The target was the RNase III domain of Helicobacter pylori ribonuclease 3.

Target sequence: YTTLEKALGYSFKDKRLLEQALTHKSCKLALNNERLEFLGDAVLGLVIGELLYHKFYQYDEGKLSKLRAAIVSAHGFTKLAKAIALQDYLRVSSSEEISKGREKPSILSSAFEALMAGVYLEAG

Starting nanobody: QVQLQESGGGLVQAGGSLRLSCTTSGRIANRWNMSWFRQAPGEEREFVGAINLGDDSTYYADSVKGRFTISRDNAKNTFYLQMNSLKTEDTAVYYCAAGIPFLIGLEEFYAYWGQGTQVTVSS

Backbone model:
Amino acid sequence: YTTLEKALGYSFKDKRLLEQALTHKSCKLALNNERLEFLGDAVLGLVIGELLYHKFYQYDEGKLSKLRAAIVSAHGFTKLAKAIALQDYLRVSSSEEISKGREKPSILSSAFEALMAGVYLEAG
Amino acid sequence: QVQLQESGGGLVQAGGSLRLSCTTSGRIANRWNMSWFRQAPGEEREFVGAINLGDDSTYYADSVKGRFTISRDNAKNTFYLQMNSLKTEDTAVYYCAAGIPFLIGLEEFYAYWGQGTQVTVSS
């Protein structure tokens, strides 16, 4: 996980939380990333909103909302996930592997949200 | 809006040291990173290192690890890049930036940027 954590700019203290964030529900394990995804959606909305508020000081609310919607989306998160090669670290079932689950936008975007939730839970 | 201003750039011989400063005009959000980037002529801007304002953890690009150190002085609203054992390939314009704590190498996640300071390392 060292390469992923360097790209992320965060080193997990509890690697089990990192592993949970990377675990798709298809694995049928006691812990998977679904609850982290739920939290991560809220975290990313806030963090990206904060970034845009400061970065685009001159934009009105309507422009900020449109820009946030483009980033805080399955497509936007999939692009960010690929930028850090997140697909290489995902845990999926053998049937999801056969159907190229590591490359599916829905699986990638969910894992990205879960990963950000993991960072948030540890770093606060 | 926050303004960042770099200083301390200059000409230095290989093997030498230089300290860059970045002064902020206002408060940067807790948990954000203060980062250094650099750009050599004809190259893309690259990440050098970061300090997290929430816990003071530091991160460095592999090319500078062990040679460069980032620190801060909250009383002076100033962040430092101490550069030791300089090499000619460290020649670049150095920028300080402030951004959200995720994906520290992605320039689009930095809201505030300085104007840059030139560092030239001669052989």
């Amino acid at each position: 996980y060292t390469t992923l954590e360097k790209a992320l700019g965060y080193s997990f203290k509890d690697k089990r939380l990192l592993e949970q964030a990377l675990t798709h529900k298809s694995c049928k394990l006691a812990l998977n990333n679904e609850r982290l995804e739920f939290l991560g959606d809220a975290v990313l909305g806030l963090v990206i909103g904060e970034l845009l508020y400061h970065k685009f000081y001159q934009y009105d609310e309507g422009k900020l909302s449109k820009l946030r919607a483009a980033i805080v989306s399955a497509h936007g998160f999939t692009k960010l996930a690929k930028a850090i090669a997140l697909q290489d670290y995902l845990r999926v079932s053998s049937s999801e592997e056969i159907s190229k689950g590591r490359e599916k936008p829905s699986i990638l975007s969910s894992a990205f949200e879960a990963l950000m939730a993991g960072v948030y839970l540890e770093a606060g | 809006q926050v303004q960042l201003q770099e200083s301390g750039g200059g000409l230095v011989q290989a093997g030498g040291s230089l300290r860059l400063s970045c002064t902020t005009s206002g408060r940067i959000a807790n948990r954000w990173n203060m980062s250094w980037f650099r750009q050599a002529p004809g190259e893309e801007r690259e990440f050098v290192g970061a300090i997290n304002l929430g816990d003071d953890s530091t991160y460095y690009a592999d090319s500078v690890k062990g040679r460069f150190t980032i620190s801060r002085d909250n009383a002076k609203n100033t962040f430092y890049l101490q550069m030791n054992s300089l090499k000619t390939e460290d020649t670049a314009v150095y920028y300080c930036a402030a951004g959200i704590p995720f994906l520290i190498g992605l320039e689009e996640f930095y809201a505030y940027w300085g104007q840059g300071t030139q560092v030239t390392v001669s052989s």

All structures and effects described here were computed by a structure prediction model, and real binding may differ.

Round 1 made Y59N+L103F+F109V in the starting nanobody, the initial reference. Tyr59 had hydrogen-bonded to the backbone of target Gly9, Leu103 had packed against target Leu80, Ile84 and Phe112, and Phe109 against target Leu51 and Leu80. Predicted binding was reduced. Phe103 kept the leucine's contacts, but Asn59 and Val109 hardly reached the target, so the shorter side chains were probably responsible.

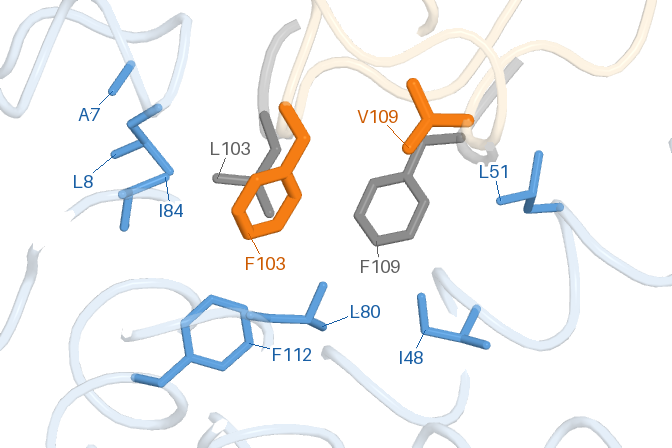
L103F and F109V near target Leu51, Leu80 and Phe112, with old side chains gray, new ones orange and target residues blue. Dashes in these pictures mark polar contacts in a single prediction; the discussion ignores those that don't recur across predictions.

Round 2 tried W32G+L103V. Trp32 had rested on target Glu50 and His54, hydrogen-bonding to the glutamate, while Leu103 occupied the target's Ile84 patch. Predicted affinity was far lower. No reliable complex emerged, perhaps because both substitutions removed packing surface.

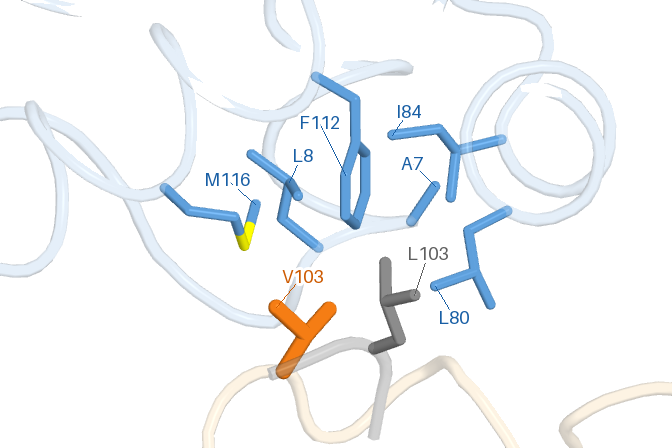
L103V beside target Leu80, Ile84 and Phe112.

In round 3, I100M+L103Y changed the same leucine along with Ile100, which had touched target Val47 and Leu51. The predicted loss was large. The nanobody's placement became uncertain; a longer chain or an added hydroxyl may fit these nonpolar surfaces poorly.

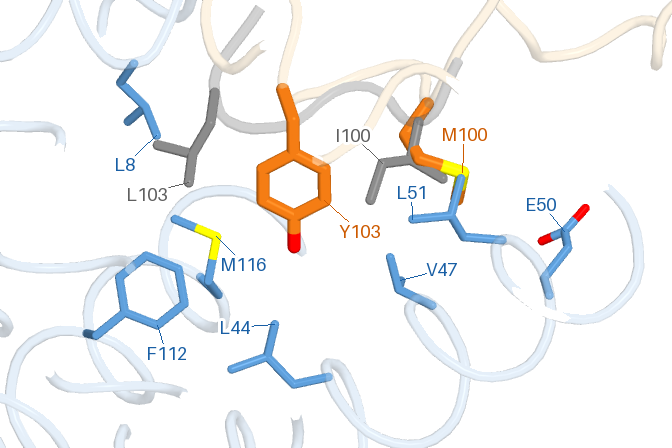
I100M and L103Y near target Val47, Leu51 and Phe112.

Round 4 introduced F102Y+I104F+Y110Q. Phe102 had contacted target Val47, Met116 and Val119, Ile104 had touched target Gly9, and Tyr110's backbone had bonded to target Lys55. The predicted effect was negative. Tyr102 and Phe104 gained hydrogen bonds to the target backbone, but the nanobody shifted. Losing its Tyr59 bond and its Asp62 salt bridge to target Lys6 may have outweighed them.

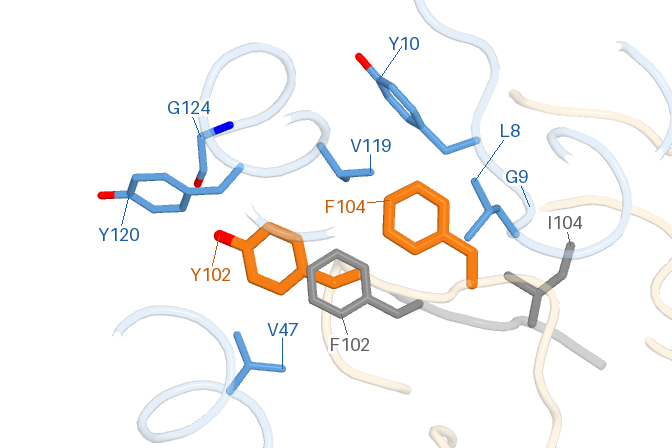
F102Y and I104F near target Gly9, Val119 and Gly124.

Round 5 combined R31Q+P101L+Y110W. Arg31 had grazed target Val47 and Gly124, Pro101 had grazed target Leu8 and Gly9, and Tyr110 had supplied its backbone bond. Predicted binding was sharply reduced, with no dependable pose. The old contacts explain little, though the proline may have shaped CDR3, the main binding loop.

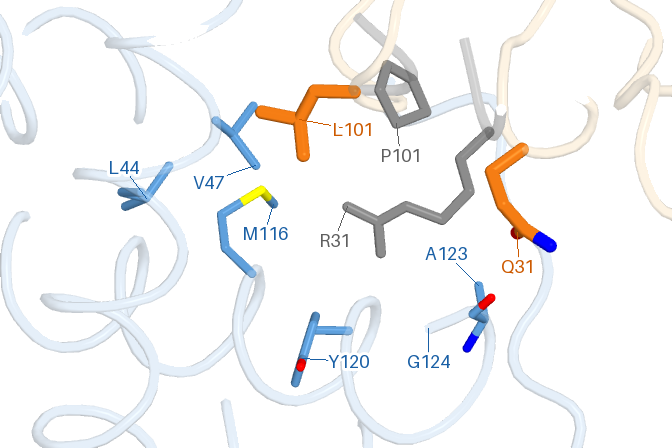
R31Q and P101L near target Val47, Met116 and Gly124.

Round 6 tested N33S+L103F+I104P. Asn33 had lacked a steady partner, Leu103 had sat in its nonpolar patch, and Ile104 on target Gly9. Predicted binding was essentially unchanged, and the reference stayed. Phe103 and Pro104 covered much the same surfaces, suggesting that both were tolerated.

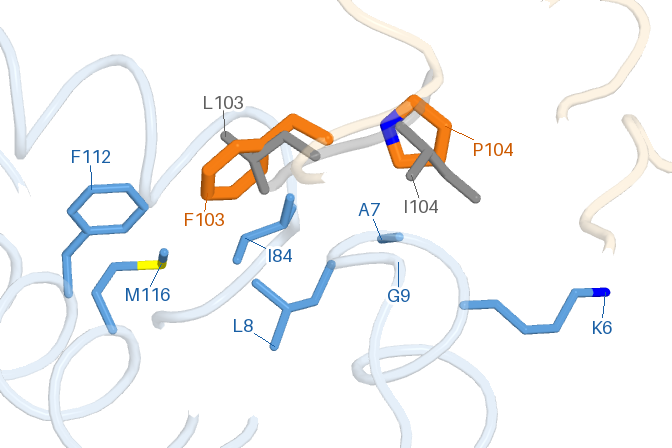
L103F and I104P beside target Gly9, Ile84 and Phe112.

In round 7, W32Q+I100L+Y110M replaced residues that had engaged target Glu50 and His54, Val47 and Leu51, and Lys55, respectively. Predicted affinity was much lower, and the complex could not be modelled confidently. As in round 2, losing the binder's broad Trp32 ring was a plausible but unisolated cause.

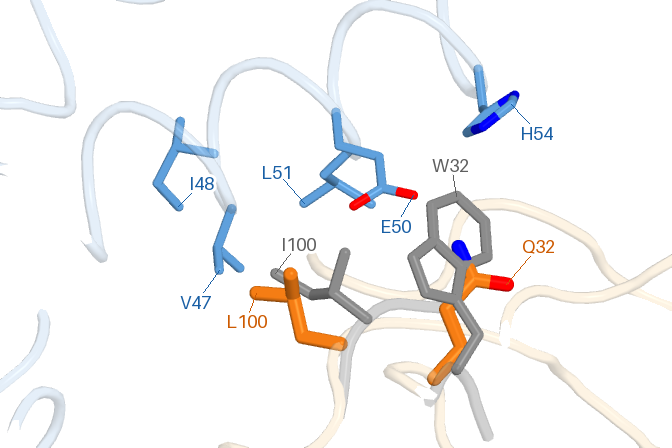
W32Q and I100L near target Val47, Glu50 and His54.

Round 8 made I100V+P101S, where Ile100 had packed against target Val47 and Leu51 and Pro101 had made only glancing contact. The result was a predicted loss. Val100 kept both partners, but binder Glu108 lost its backbone bond to target Lys55. Serine may have loosened a loop that proline had restrained.

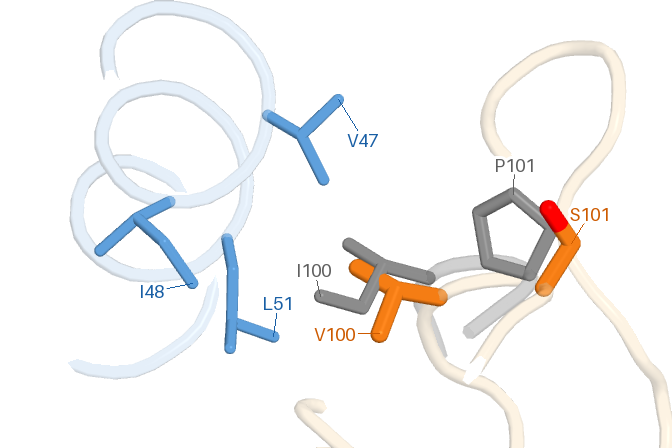
I100V and P101S beside target Val47, Ile48 and Leu51.

Round 9 tried Y59W+P101S+E108Y, altering that proline, Glu108 with its backbone bond, and Tyr59, which had covered target Gly9 and Tyr10. The predicted effect was strongly negative. Trp59 spread onto target Glu5, Lys6 and Ser11, while Tyr108 lost the bond. The added contact apparently could not offset a disturbed CDR3, or was itself unfavorable.

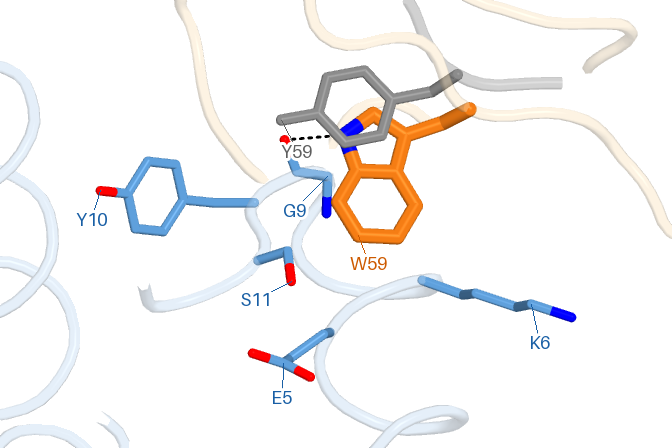
Y59W against target Glu5, Lys6, Gly9, Tyr10 and Ser11.

Round 10 introduced A111W+Y112Q. Ala111 had lain against target His54 and Lys55, and Tyr112 had packed against and hydrogen-bonded to that histidine. The pair was expected to reduce affinity greatly. Trp111 reached target Leu51, but Gln112 disengaged and binder Trp32 left the histidine, suggesting that enclosing it mattered.

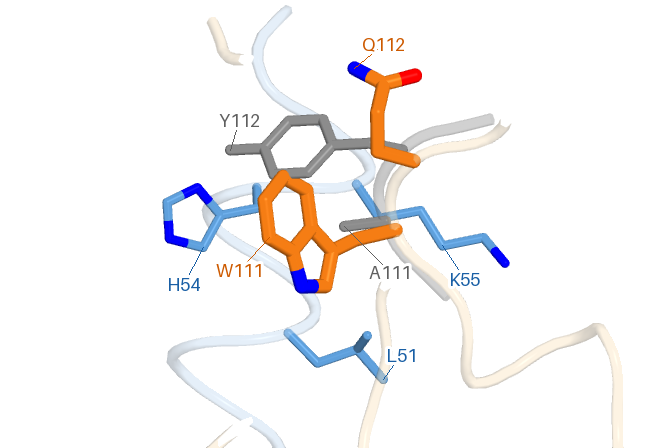
A111W and Y112Q near target Leu51, His54 and Lys55.

Round 11 tested A29P+G54R+F109L. Ala29 had brushed target Glu50, Gly54 had no steady partner, and Phe109 had touched target Leu51 and Leu80. Predicted binding was improved, and this became the reference. Pro29 met target His54, Arg54 bonded to the backbone of target Ala123, and Leu109 retained target Leu51. Either new contact could have contributed.

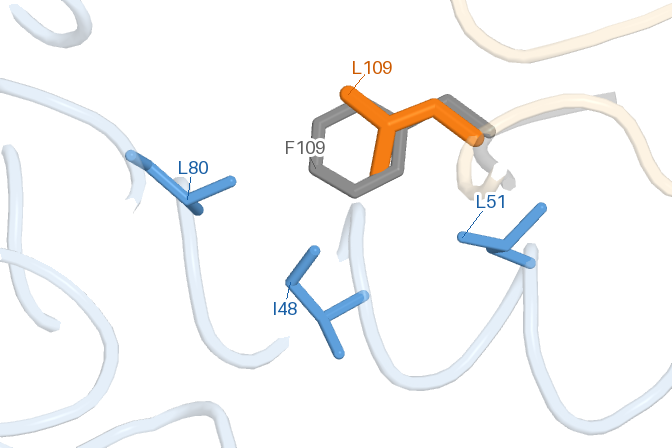
F109L beside target Ile48, Leu51 and Leu80.

Round 12 made D55L+I100V. Asp55 had lacked stable contacts, and Ile100 had rested on target Val47 and Leu51. Predicted affinity was higher, so both substitutions were carried forward. Leu55 packed against target Tyr10, Val100 kept its partners, and binder Tyr59 traded its bond to target Gly9 for bonds to target Ser11. Leucine against an aromatic ring was the likelier benefit, though it was not tested alone.

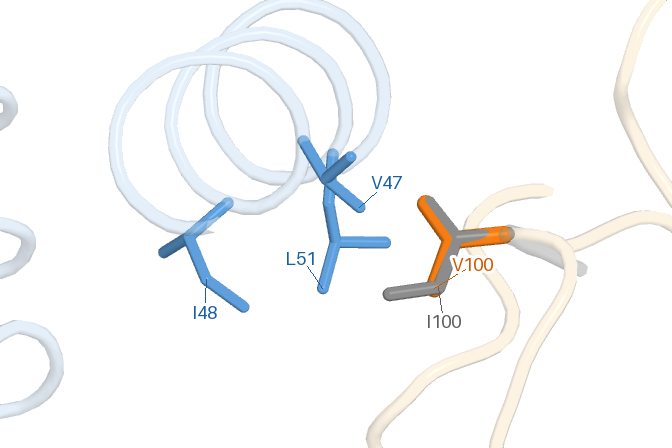
I100V beside target Val47, Ile48 and Leu51.

In round 13, P29Y+Y110W changed the proline on target His54 and the tyrosine whose backbone bonded to target Lys55. A large predicted loss followed. No trustworthy pose remained, possibly because the larger rings crowded this target helix.

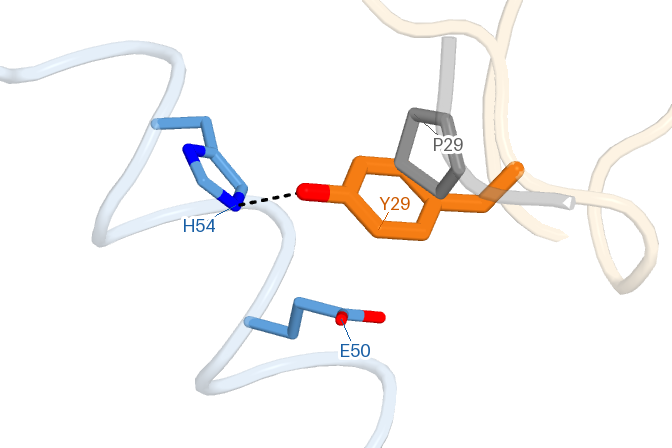
P29Y near target Glu50 and His54.

Round 14 tried Y59L+A111Q. Tyr59 had engaged the target's Gly9 to Ser11 loop, and Ala111 had touched target His54 and Lys55. Predicted binding was greatly reduced, leaving the arrangement unresolved. Leucine's lack of a hydroxyl or glutamine's extra bulk might account for it.

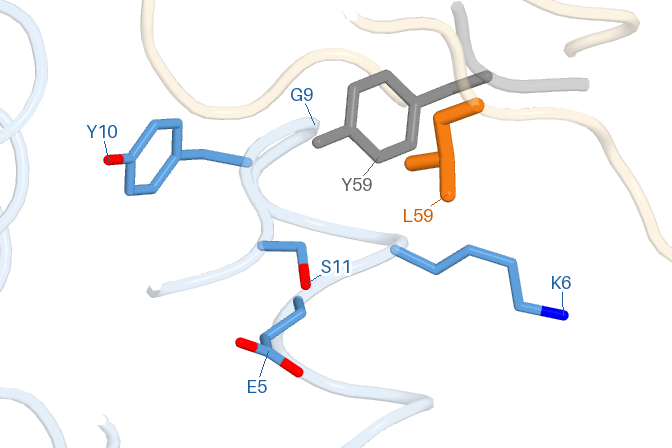
Y59L near target Gly9, Tyr10 and Ser11.

Round 15 introduced R54Y+Y112S. Arg54 had bonded to the backbone of target Ala123 and Gly124, and Tyr112 to target His54. Predicted affinity was lower. Tyr54 only skimmed target Ala123 and Ser112 made no lasting contact. As in round 10, losing the binder's Tyr112 was a likely contributor.

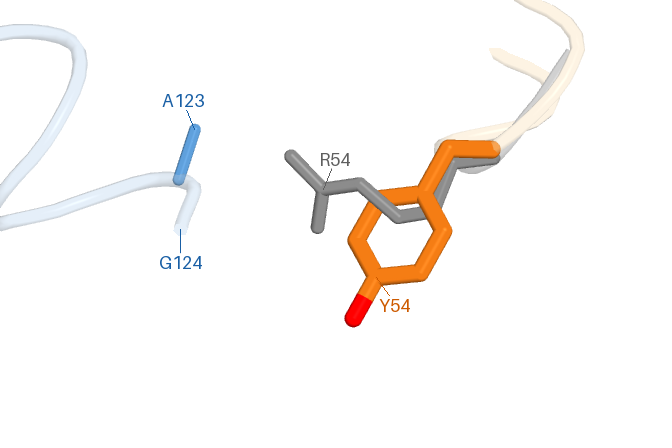
R54Y beside target Ala123 and Gly124.

Round 16 combined P29V+R54M+F102V. Pro29 had touched target His54, Arg54 had made its backbone bonds, and Phe102 had contacted target Leu44, Val47 and Met116. A slight predicted gain made this the reference. Val29 added target Glu50, and Val102 sat among target Leu44, Phe112 and Met116. This packing perhaps just compensated for the bonds Met54 gave up.

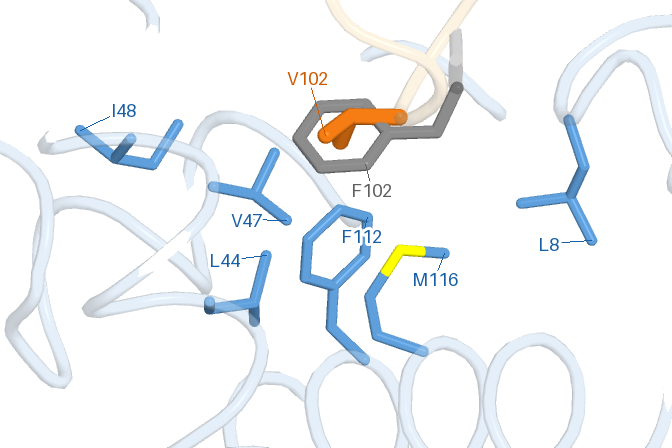
F102V among target Leu44, Val47, Phe112 and Met116.

Round 17 tested L55D+S57G+V102F. Leu55 had packed against target Tyr10 and Ala123, Ser57 had brushed target Gly9, and Val102 had occupied the target's Leu44 patch. The predicted effect was strongly negative. Phe102 made broader contact, but Asp55 scarcely reached target Tyr10. Together with round 12, this suggested a preference for a nonpolar residue at binder position 55.

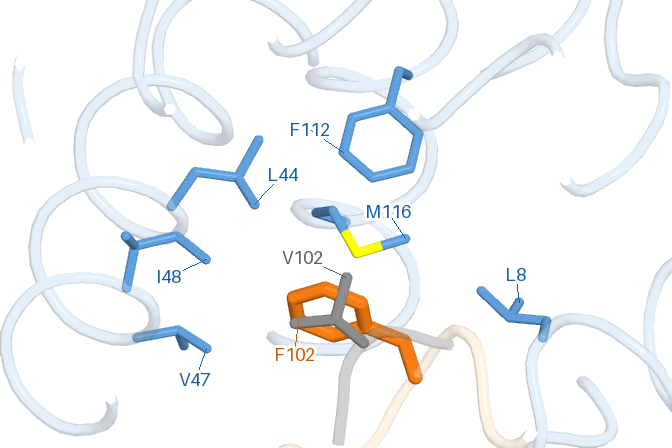
V102F among target Leu8, Leu44, Phe112 and Met116.

The best design came from round 16 and carried A29V+G54M+D55L+I100V+F102V+F109L. Its predicted binding was greatly improved over the start, with a confidently modelled interface.

Final nanobody: QVQLQESGGGLVQAGGSLRLSCTTSGRIVNRWNMSWFRQAPGEEREFVGAINLMLDSTYYADSVKGRFTISRDNAKNTFYLQMNSLKTEDTAVYYCAAGVPVLIGLEELYAYWGQGTQVTVSS

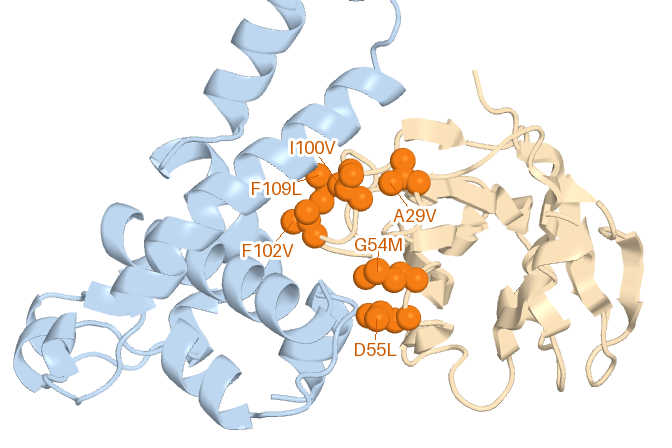
The final complex, with the target pale blue, the binder pale orange and side chains that differ from the start as orange spheres.

The predictions favored nonpolar CDR3 side chains on the target's hydrophobic helices: Val100 on target Val47 and Leu51, Val102 on target Leu44 and Met116, and Leu103 on target Leu80, Ile84 and Phe112, where phenylalanine also seemed tolerated. Around target Glu50 and His54, they favored the hydrogen-bonding aromatics Trp32 and Tyr112, flanked on the binder by compact Val29 and Ala111. The target's Gly9 to Ser11 loop was best served by binder Tyr59 and Leu55, with binder Asp62 paired to nearby target Lys6.

The predictions disfavored designs that replaced binder Trp32, Tyr59, Pro101, Tyr110 or Tyr112, enlarged Ala111, or restored aspartate at position 55. Substitutions always came in groups, so each of these preferences remains an inference.